Interviewer: What is the target, and where does the binder sit on it?

Designer: It is a plasmid stabilization protein from Caulobacterales, possibly just one domain of it. The site takes in a stretch of strands, a neighbouring loop and the C-terminal tail. Every structure and outcome here is computed, and nothing has been measured.

Interviewer: The target sequence is: MSWKLRLSHEADADLRRITKWLSQPGSGEEARKKLDALKDGIKGVKRDPLRHPIFEPTGGRKCSTRGGYEIHYDVYGDPPGSTTSGRIEVAFLKAPFQDYSTFLG

The starting design, a helical minibinder, is: MPRKLEIDLDNYTPEEIARRFRRIERMAKDVDIDTVIANAEEKAAIISAYLDGEDESDPASISSVALSLLMLLDALRRKLEARDAAR

Computed backbone of the complex, before any changes:
């Protein structure tokens, strides 16, 4: 019910880079839909952060959006263990053409 | 007069730091030593550019990069130790 979401410094940089990539002149309507879906996905994570599965290679949660974009995030219940309230930190955002190794820290 | 890189952790809780450490540790298991080195070199280059005045980035962002670099170096040490033990 009461979740506070923030982007890490890395995720914020990822969002700026993805926004720049998808907003280039000539990108077209599909690029706009991908960016909108990514932003809507982040809002969806805030509403229901526990619905998306643990992604074992990172140990965090992963939400996939249009075009293969991914939201990687962690949930911190408050009080600890809470399933209805706490904080959410988006750790990184991945474009489909990126290798996971580029997010190694 | 030497210059120092100071990591400012005011923006991070202990739980967030531990989680990042675990994430880097997990992900480093699935990549080779050269990939870990390449990522560490990238972080070091960012910090070097900042210290040289070529990057006027916000100190909190540089602290985050430095924290990740330290965690990558720990992962590298562990991978080298594992390789040496297997010989």
């Amino acid at each position: 019910m009461s979740w506070k979401l923030r982007l890490s410094h890395e995720a914020d940089a990822d969002l700026r880079r993805i926004t720049k990539w998808l907003s280039q002149p000539g990108s077209g309507e599909e690029a706009r839909k991908k960016l909108d879906a990514l932003k809507d996905g982040i809002k969806g994570v805030k509403r229901d952060p526990l619905r998306h599965p643990i992604f074992e290679p990172t140990g965090g949660r992963k939400c996939s959006t249009r075009g293969g974009y991914e939201i990687h995030y962690d949930v911190y219940g408050d009080p600890p263990g809470s399933t209805t309230s706490g904080r959410i930190e988006v750790a990184f955002l991945k474009a489909p053409f990126q290798d996971y190794s580029t997010f190694l820290g | 007069m030497p210059r120092k890189l100071e990591i400012d952790l005011d923006n991070y809780t202990p739980e967030e730091i531990a989680r990042r450490f675990r994430r880097i540790e997990r992900m480093a298991k699935d990549v080779d030593i050269d990939t870990v080195i390449a990522n560490a070199e990238e972080k070091a280059a960012i910090i070097s550019a900042y210290l040289d005045g070529e990057d006027e980035s916000d100190p909190a962002s540089i602290s985050s990069v430095a924290l990740s670099l330290l965690m990558l170096l720990d992962a590298l040490r562990r991978k080298l130790e594992a390789r040496d033990a297997a010989r």

First step: does E16K reduce the binder's affinity for the target?

Designer: Yes, predicted affinity drops sharply. Glu16, in the binder's first helix, forms salt bridges with the target's Arg6 and Arg87 and rests against its Tyr76. With lysine, no reliable binding pose emerges, probably because a positive charge now faces those arginines.

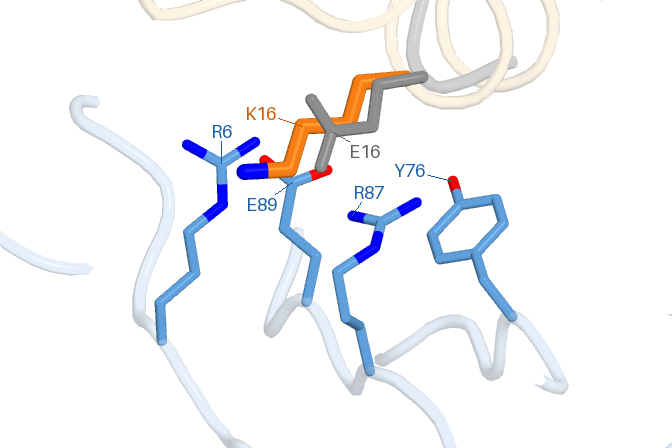
E16K on the earlier design's pose near target Arg6, Tyr76 and Arg87, with the old side chain gray, the new one orange and target residues blue. In every panel, a dashed line is a polar contact in that particular model; the discussion ignores those that don't recur across predictions.

Interviewer: Does K43H compromise recognition of the target?

Designer: Yes, predicted recognition suffers badly. Lys43, in the binder's second helix, lies against the target's last residue, Gly105. Histidine does too, and binder Arg19 and Leu72 even gain contacts, so the contacts don't explain the loss. Perhaps a long, positive side chain suits the chain's negative end better.

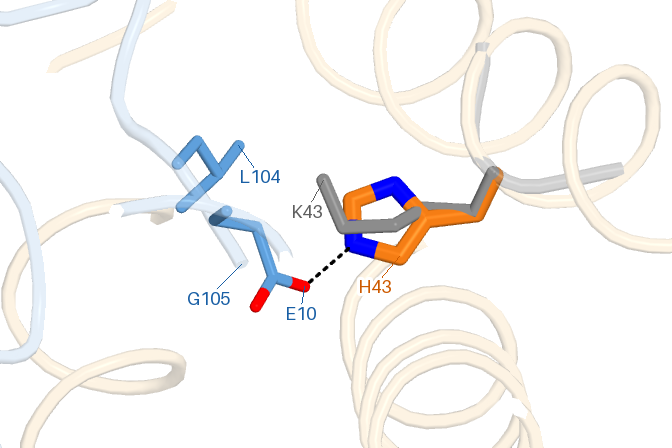
K43H near target Leu104 and Gly105, with the old binder laid onto the new pose.

Interviewer: Is N11W with S68H likely to hurt the interaction?

Designer: Yes, it is predicted to hurt. In a binder loop, Asn11 makes a backbone hydrogen bond to target Arg6, whereas tryptophan spreads over Lys4, Arg6 and Arg87 and bonds to Arg87. In the third helix, position 68 trades packing on Gly105 for a hydrogen bond to the Leu104 backbone. Other contacts appear, but binder Glu15 and Arg19 leave target Tyr76, and Arg19 loses its salt bridge to Asp74. Those losses may outweigh the gains.

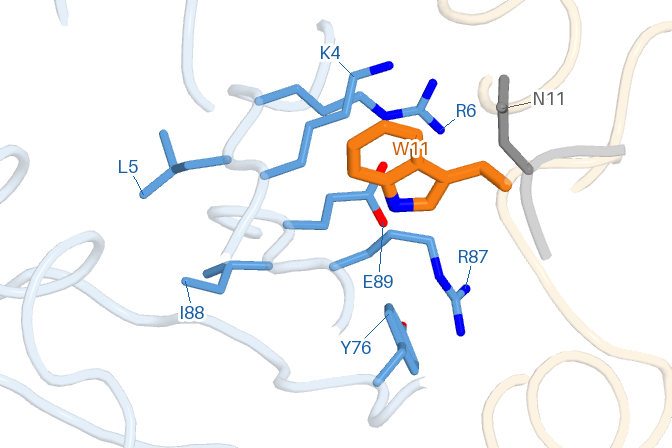
N11W near target Lys4, Arg6 and Arg87, with the old binder laid onto the new pose.

Interviewer: Could Y12Q with I24M weaken the interaction?

Designer: Yes, the modelled interaction is weaker. Binder loop position 12 has no lasting target contact either way. In the first helix, Ile24 touches target Gly105, and methionine reaches Leu104 as well. That added contact doesn't explain the decline, and I can't separate the two replacements.

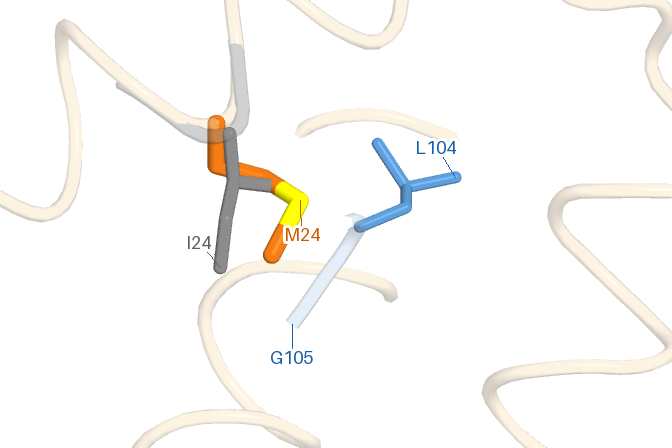
I24M beside target Leu104 and Gly105.

Interviewer: Should the variant with R26K and V31L bind worse than the best design so far?

Designer: Yes, it is expected to bind far worse. Arg26, in the binder's first helix, holds target Glu56 by a salt bridge and a backbone hydrogen bond, and lies along Thr58 and Gly59. Val31, in the following binder loop, touches target Ser101. The variant has no convincing pose. Lysine keeps the charge but may miss arginine's spread of hydrogen bonds, though the bulkier leucine could also be responsible.

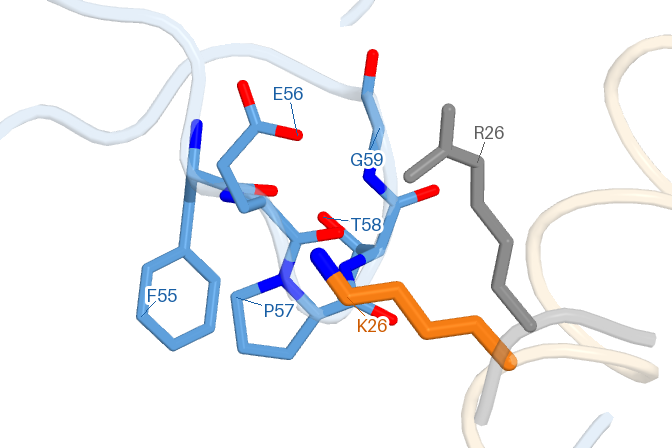
R26K on the earlier design's pose, beside the target loop from Phe55 to Gly59.

Interviewer: Does E16H with T35R make this a better binder?

Designer: No, a much worse one by prediction, with no dependable pose. Histidine removes the negative charge that pairs with target Arg6 and Arg87. Thr35, in the binder's second helix, only grazes target Ser101. I suspect the lost charge, but the new arginine may contribute.

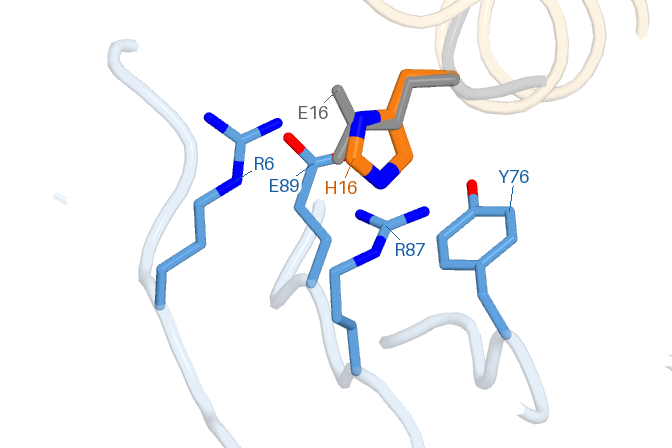
E16H on the earlier design's pose, near target Arg6, Tyr76 and Arg87.

Interviewer: Does R23E with S68K reduce affinity?

Designer: Yes, computed affinity falls steeply, and the pose becomes uncertain. Arg23, in the binder's first helix, rests on target Thr58, and binder Ser68 sits against Gly105. Glutamate could be repelled by the target's nearby Asp74, or lysine could crowd the tail.

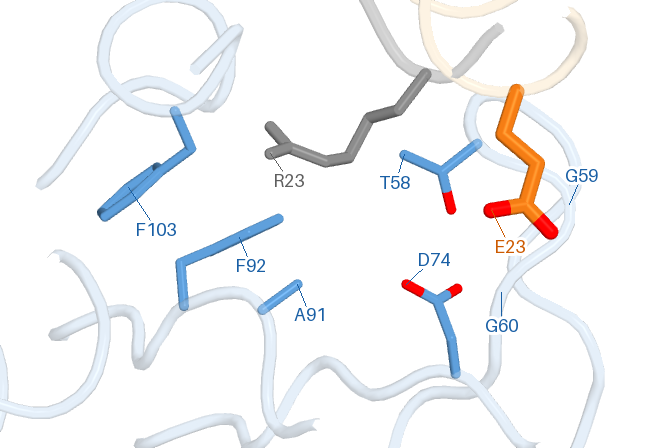
R23E near target Thr58, Asp74, Ala91 and Phe92.

Interviewer: Does E16Q with R20N compromise recognition?

Designer: Yes, severely in the prediction, which settles on no clear pose. Arg20, in the binder's first helix, has no persistent target contact. Glutamine has nearly the shape of Glu16 but cannot form its salt bridges. That points to charge, although R20N clouds the comparison.

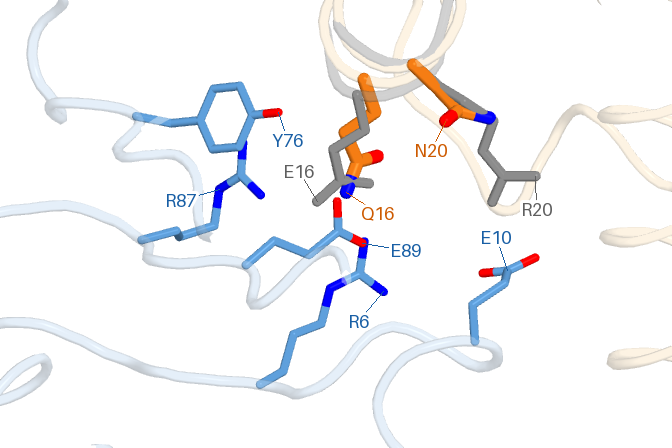
E16Q and R20N on the earlier design's pose, near target Arg6, Glu10, Tyr76 and Arg87.

Interviewer: Is E16D with K43R likely to hurt the interaction?

Designer: Yes, it is predicted to hurt a great deal. Both charges are conserved, yet no trustworthy pose remains. Aspartate may be too short to reach the target's arginines, or arginine may fit poorly where Lys43 meets target Gly105.

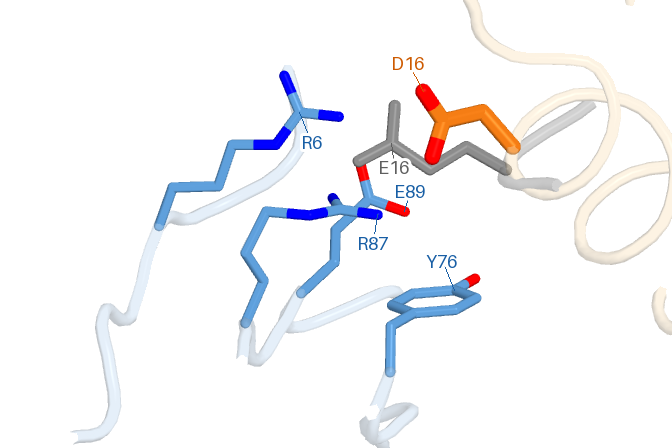
E16D on the earlier design's pose, near target Arg6, Tyr76 and Arg87.

Interviewer: Could L72I weaken the interaction?

Designer: Unlikely; it is predicted to strengthen it. Position 72, in the binder's third helix, packs against target Leu104 before and after. Meanwhile binder Ile24 gains contact with Leu104, and Met27 with target Phe92. Branching closer to the backbone may let these hydrophobic groups settle together. This becomes the best design so far, and L72I carries forward.

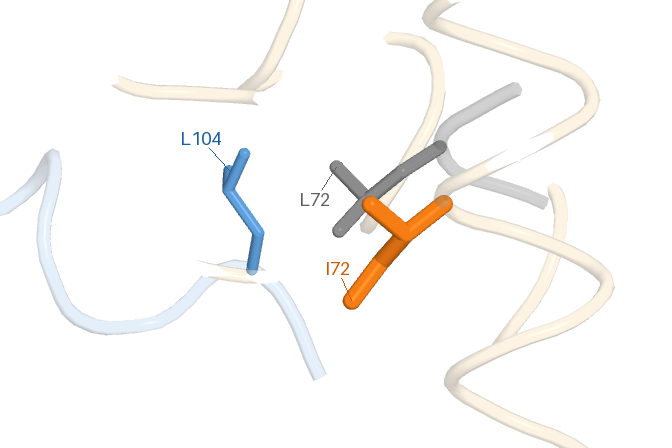
L72I beside target Leu104.

Interviewer: Should adding E16M make it bind worse than that design?

Designer: Yes, far worse in the model, with no credible pose. Methionine could in principle still lie against target Tyr76, but it offers Arg6 and Arg87 no opposite charge. Length and packing alone seem insufficient.

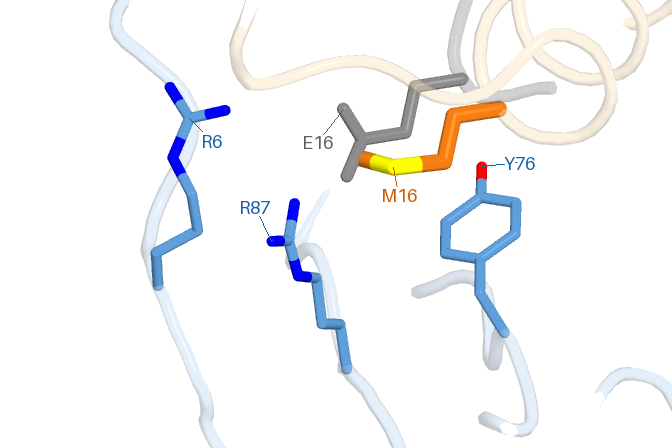
E16M near target Arg6, Tyr76 and Arg87.

Interviewer: Does E16M together with L80I make a better binder?

Designer: No, the prediction is again much worse, and the pose is unresolved. Leu80, in the binder's third helix, makes no regular contact with the target. Losing the Glu16 salt bridges is probably enough, as E16M alone suggests, and L80I brings no rescue.

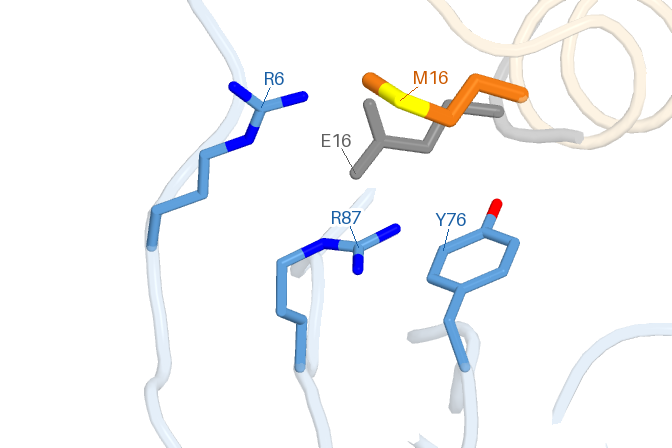
E16M on the earlier design's pose, near target Arg6, Tyr76 and Arg87.

Interviewer: Does R22E with S61A reduce affinity?

Designer: No, it raises predicted affinity. Position 22, in the binder's first helix, stays clear of the target. Position 61, in the third helix, touches target His9 as either serine or alanine. The contacts leave the gain unexplained. Alanine might steady its helix, or glutamate might offset the binder's neighbouring arginines. Both replacements join L72I in the best design so far.

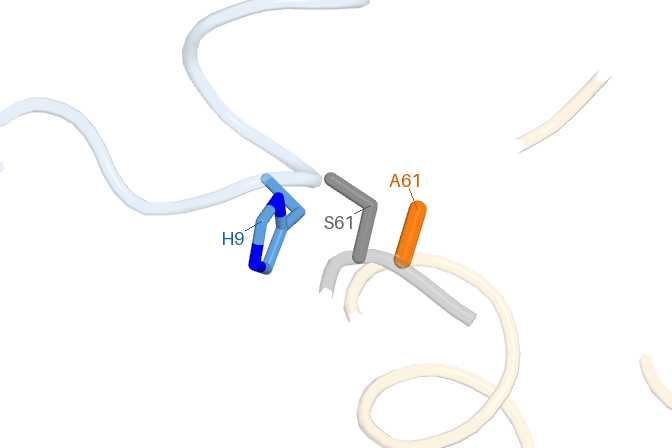
S61A beside target His9.

Interviewer: Does T13W with V31S compromise recognition?

Designer: Yes, modelled recognition is much poorer. Thr13, in a binder loop, just brushes target Arg87, while tryptophan covers Tyr76, Asp78 and Arg87. At position 31, valine's packing on target Ser101 gives way to glancing contact with Ser101 and Leu104. The tail may be held more loosely, or the large ring may disturb the surface used by binder Glu16.

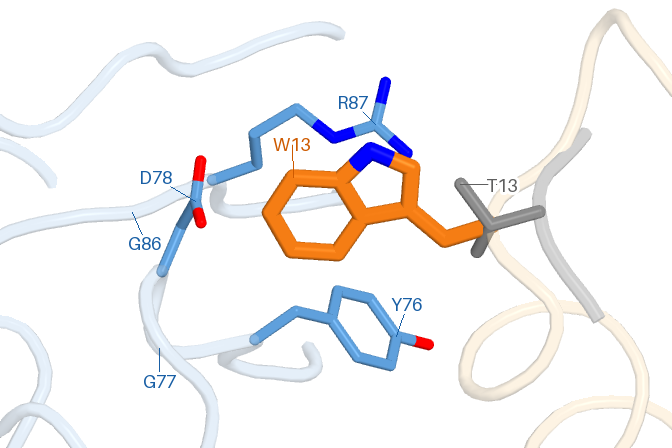
T13W near target Tyr76, Asp78 and Arg87.

Interviewer: Is N11Q with D30P likely to hurt the interaction?

Designer: No, it is predicted to help. In the best design so far, binder Asn11 hardly reaches target Arg6, whereas the longer glutamine hydrogen-bonds to His9. Position 30 stays off the target, though proline may stiffen its loop. Binder Arg23 loses contact with target Thr58. Either replacement could account for the gain, and both carry forward.

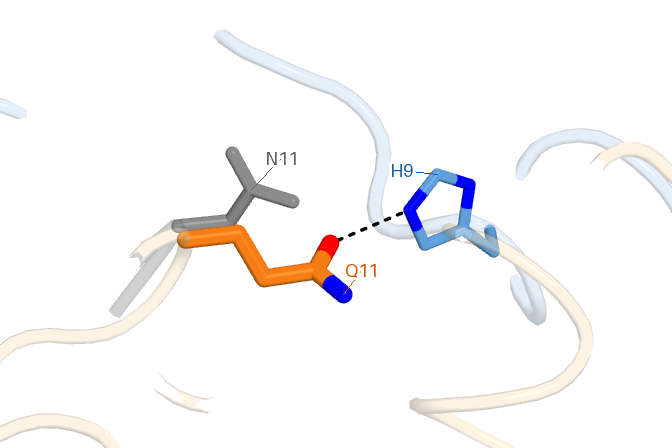
N11Q beside target His9.

Interviewer: Could R19K with R26M weaken the interaction?

Designer: Yes, the predicted weakening is large. In the binder's first helix, Arg19 forms a salt bridge with target Asp74 and a hydrogen bond to the Thr58 backbone. Lysine still touches Asp74 and Tyr76 but makes neither bond. Methionine at 26 rests on Pro57 and Thr58 but gives up both bonds to Glu56. Binder Lys43 also loses a hydrogen bond it has been making to Gly105. Packing apparently cannot replace these polar links, though I can't apportion the loss.

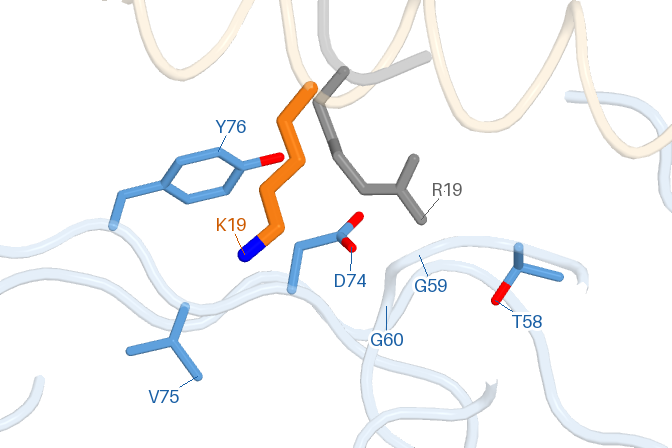
R19K near target Thr58, Gly59, Asp74 and Tyr76.

Interviewer: Which design is best overall?

Designer: The one carrying N11Q, R22E, D30P, S61A and L72I. It is predicted to bind far better than the start, with a confidently modelled interface.

Its sequence is: MPRKLEIDLDQYTPEEIARRFERIERMAKPVDIDTVIANAEEKAAIISAYLDGEDESDPAAISSVALSLLMILDALRRKLEARDAAR

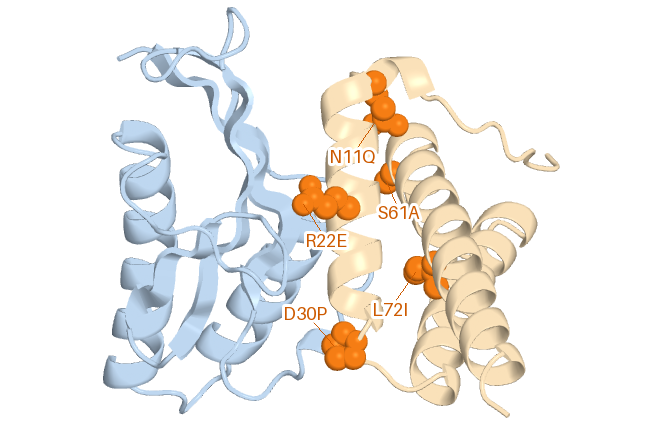
The final complex, with the target pale blue, the binder pale orange and side chains that differ from the start as orange spheres.

Interviewer: So what does this target want from a binder?

Designer: The predictions favor a first helix with well-placed charges. Binder Glu16 pairs with target Arg87 and rests on Tyr76, Arg19 pairs with Asp74, and Arg26 with Glu56, with both binder arginines also bonding to the target loop's backbone. The evidence is firmest for glutamate at 16, since the arginines change only alongside other replacements.

Around the target's tail, they favor hydrophobic side chains: binder Met27 against Phe92, Tyr100 and Phe103, Val31 against Ser101, Ile24 against Gly105 and Ile72 against Leu104. Binder Asn39 and Lys43 add hydrogen bonds to the tail's backbone, and the small Ser68 sits beside its end. Elsewhere, binder Arg23 lies on target Ala91 and Phe92, Gln11 and Ala61 meet His9, and Ser64 bonds to Glu10.

They disfavor neutralizing or reversing the charge at binder position 16 and putting histidine at 43. More tentatively, they argue against lysine at 19 or 26, tryptophan at 11 or 13, and large side chains at 68. Extra contacts alone do not ensure better predicted binding, so keep the salt bridges and refine the fit around them.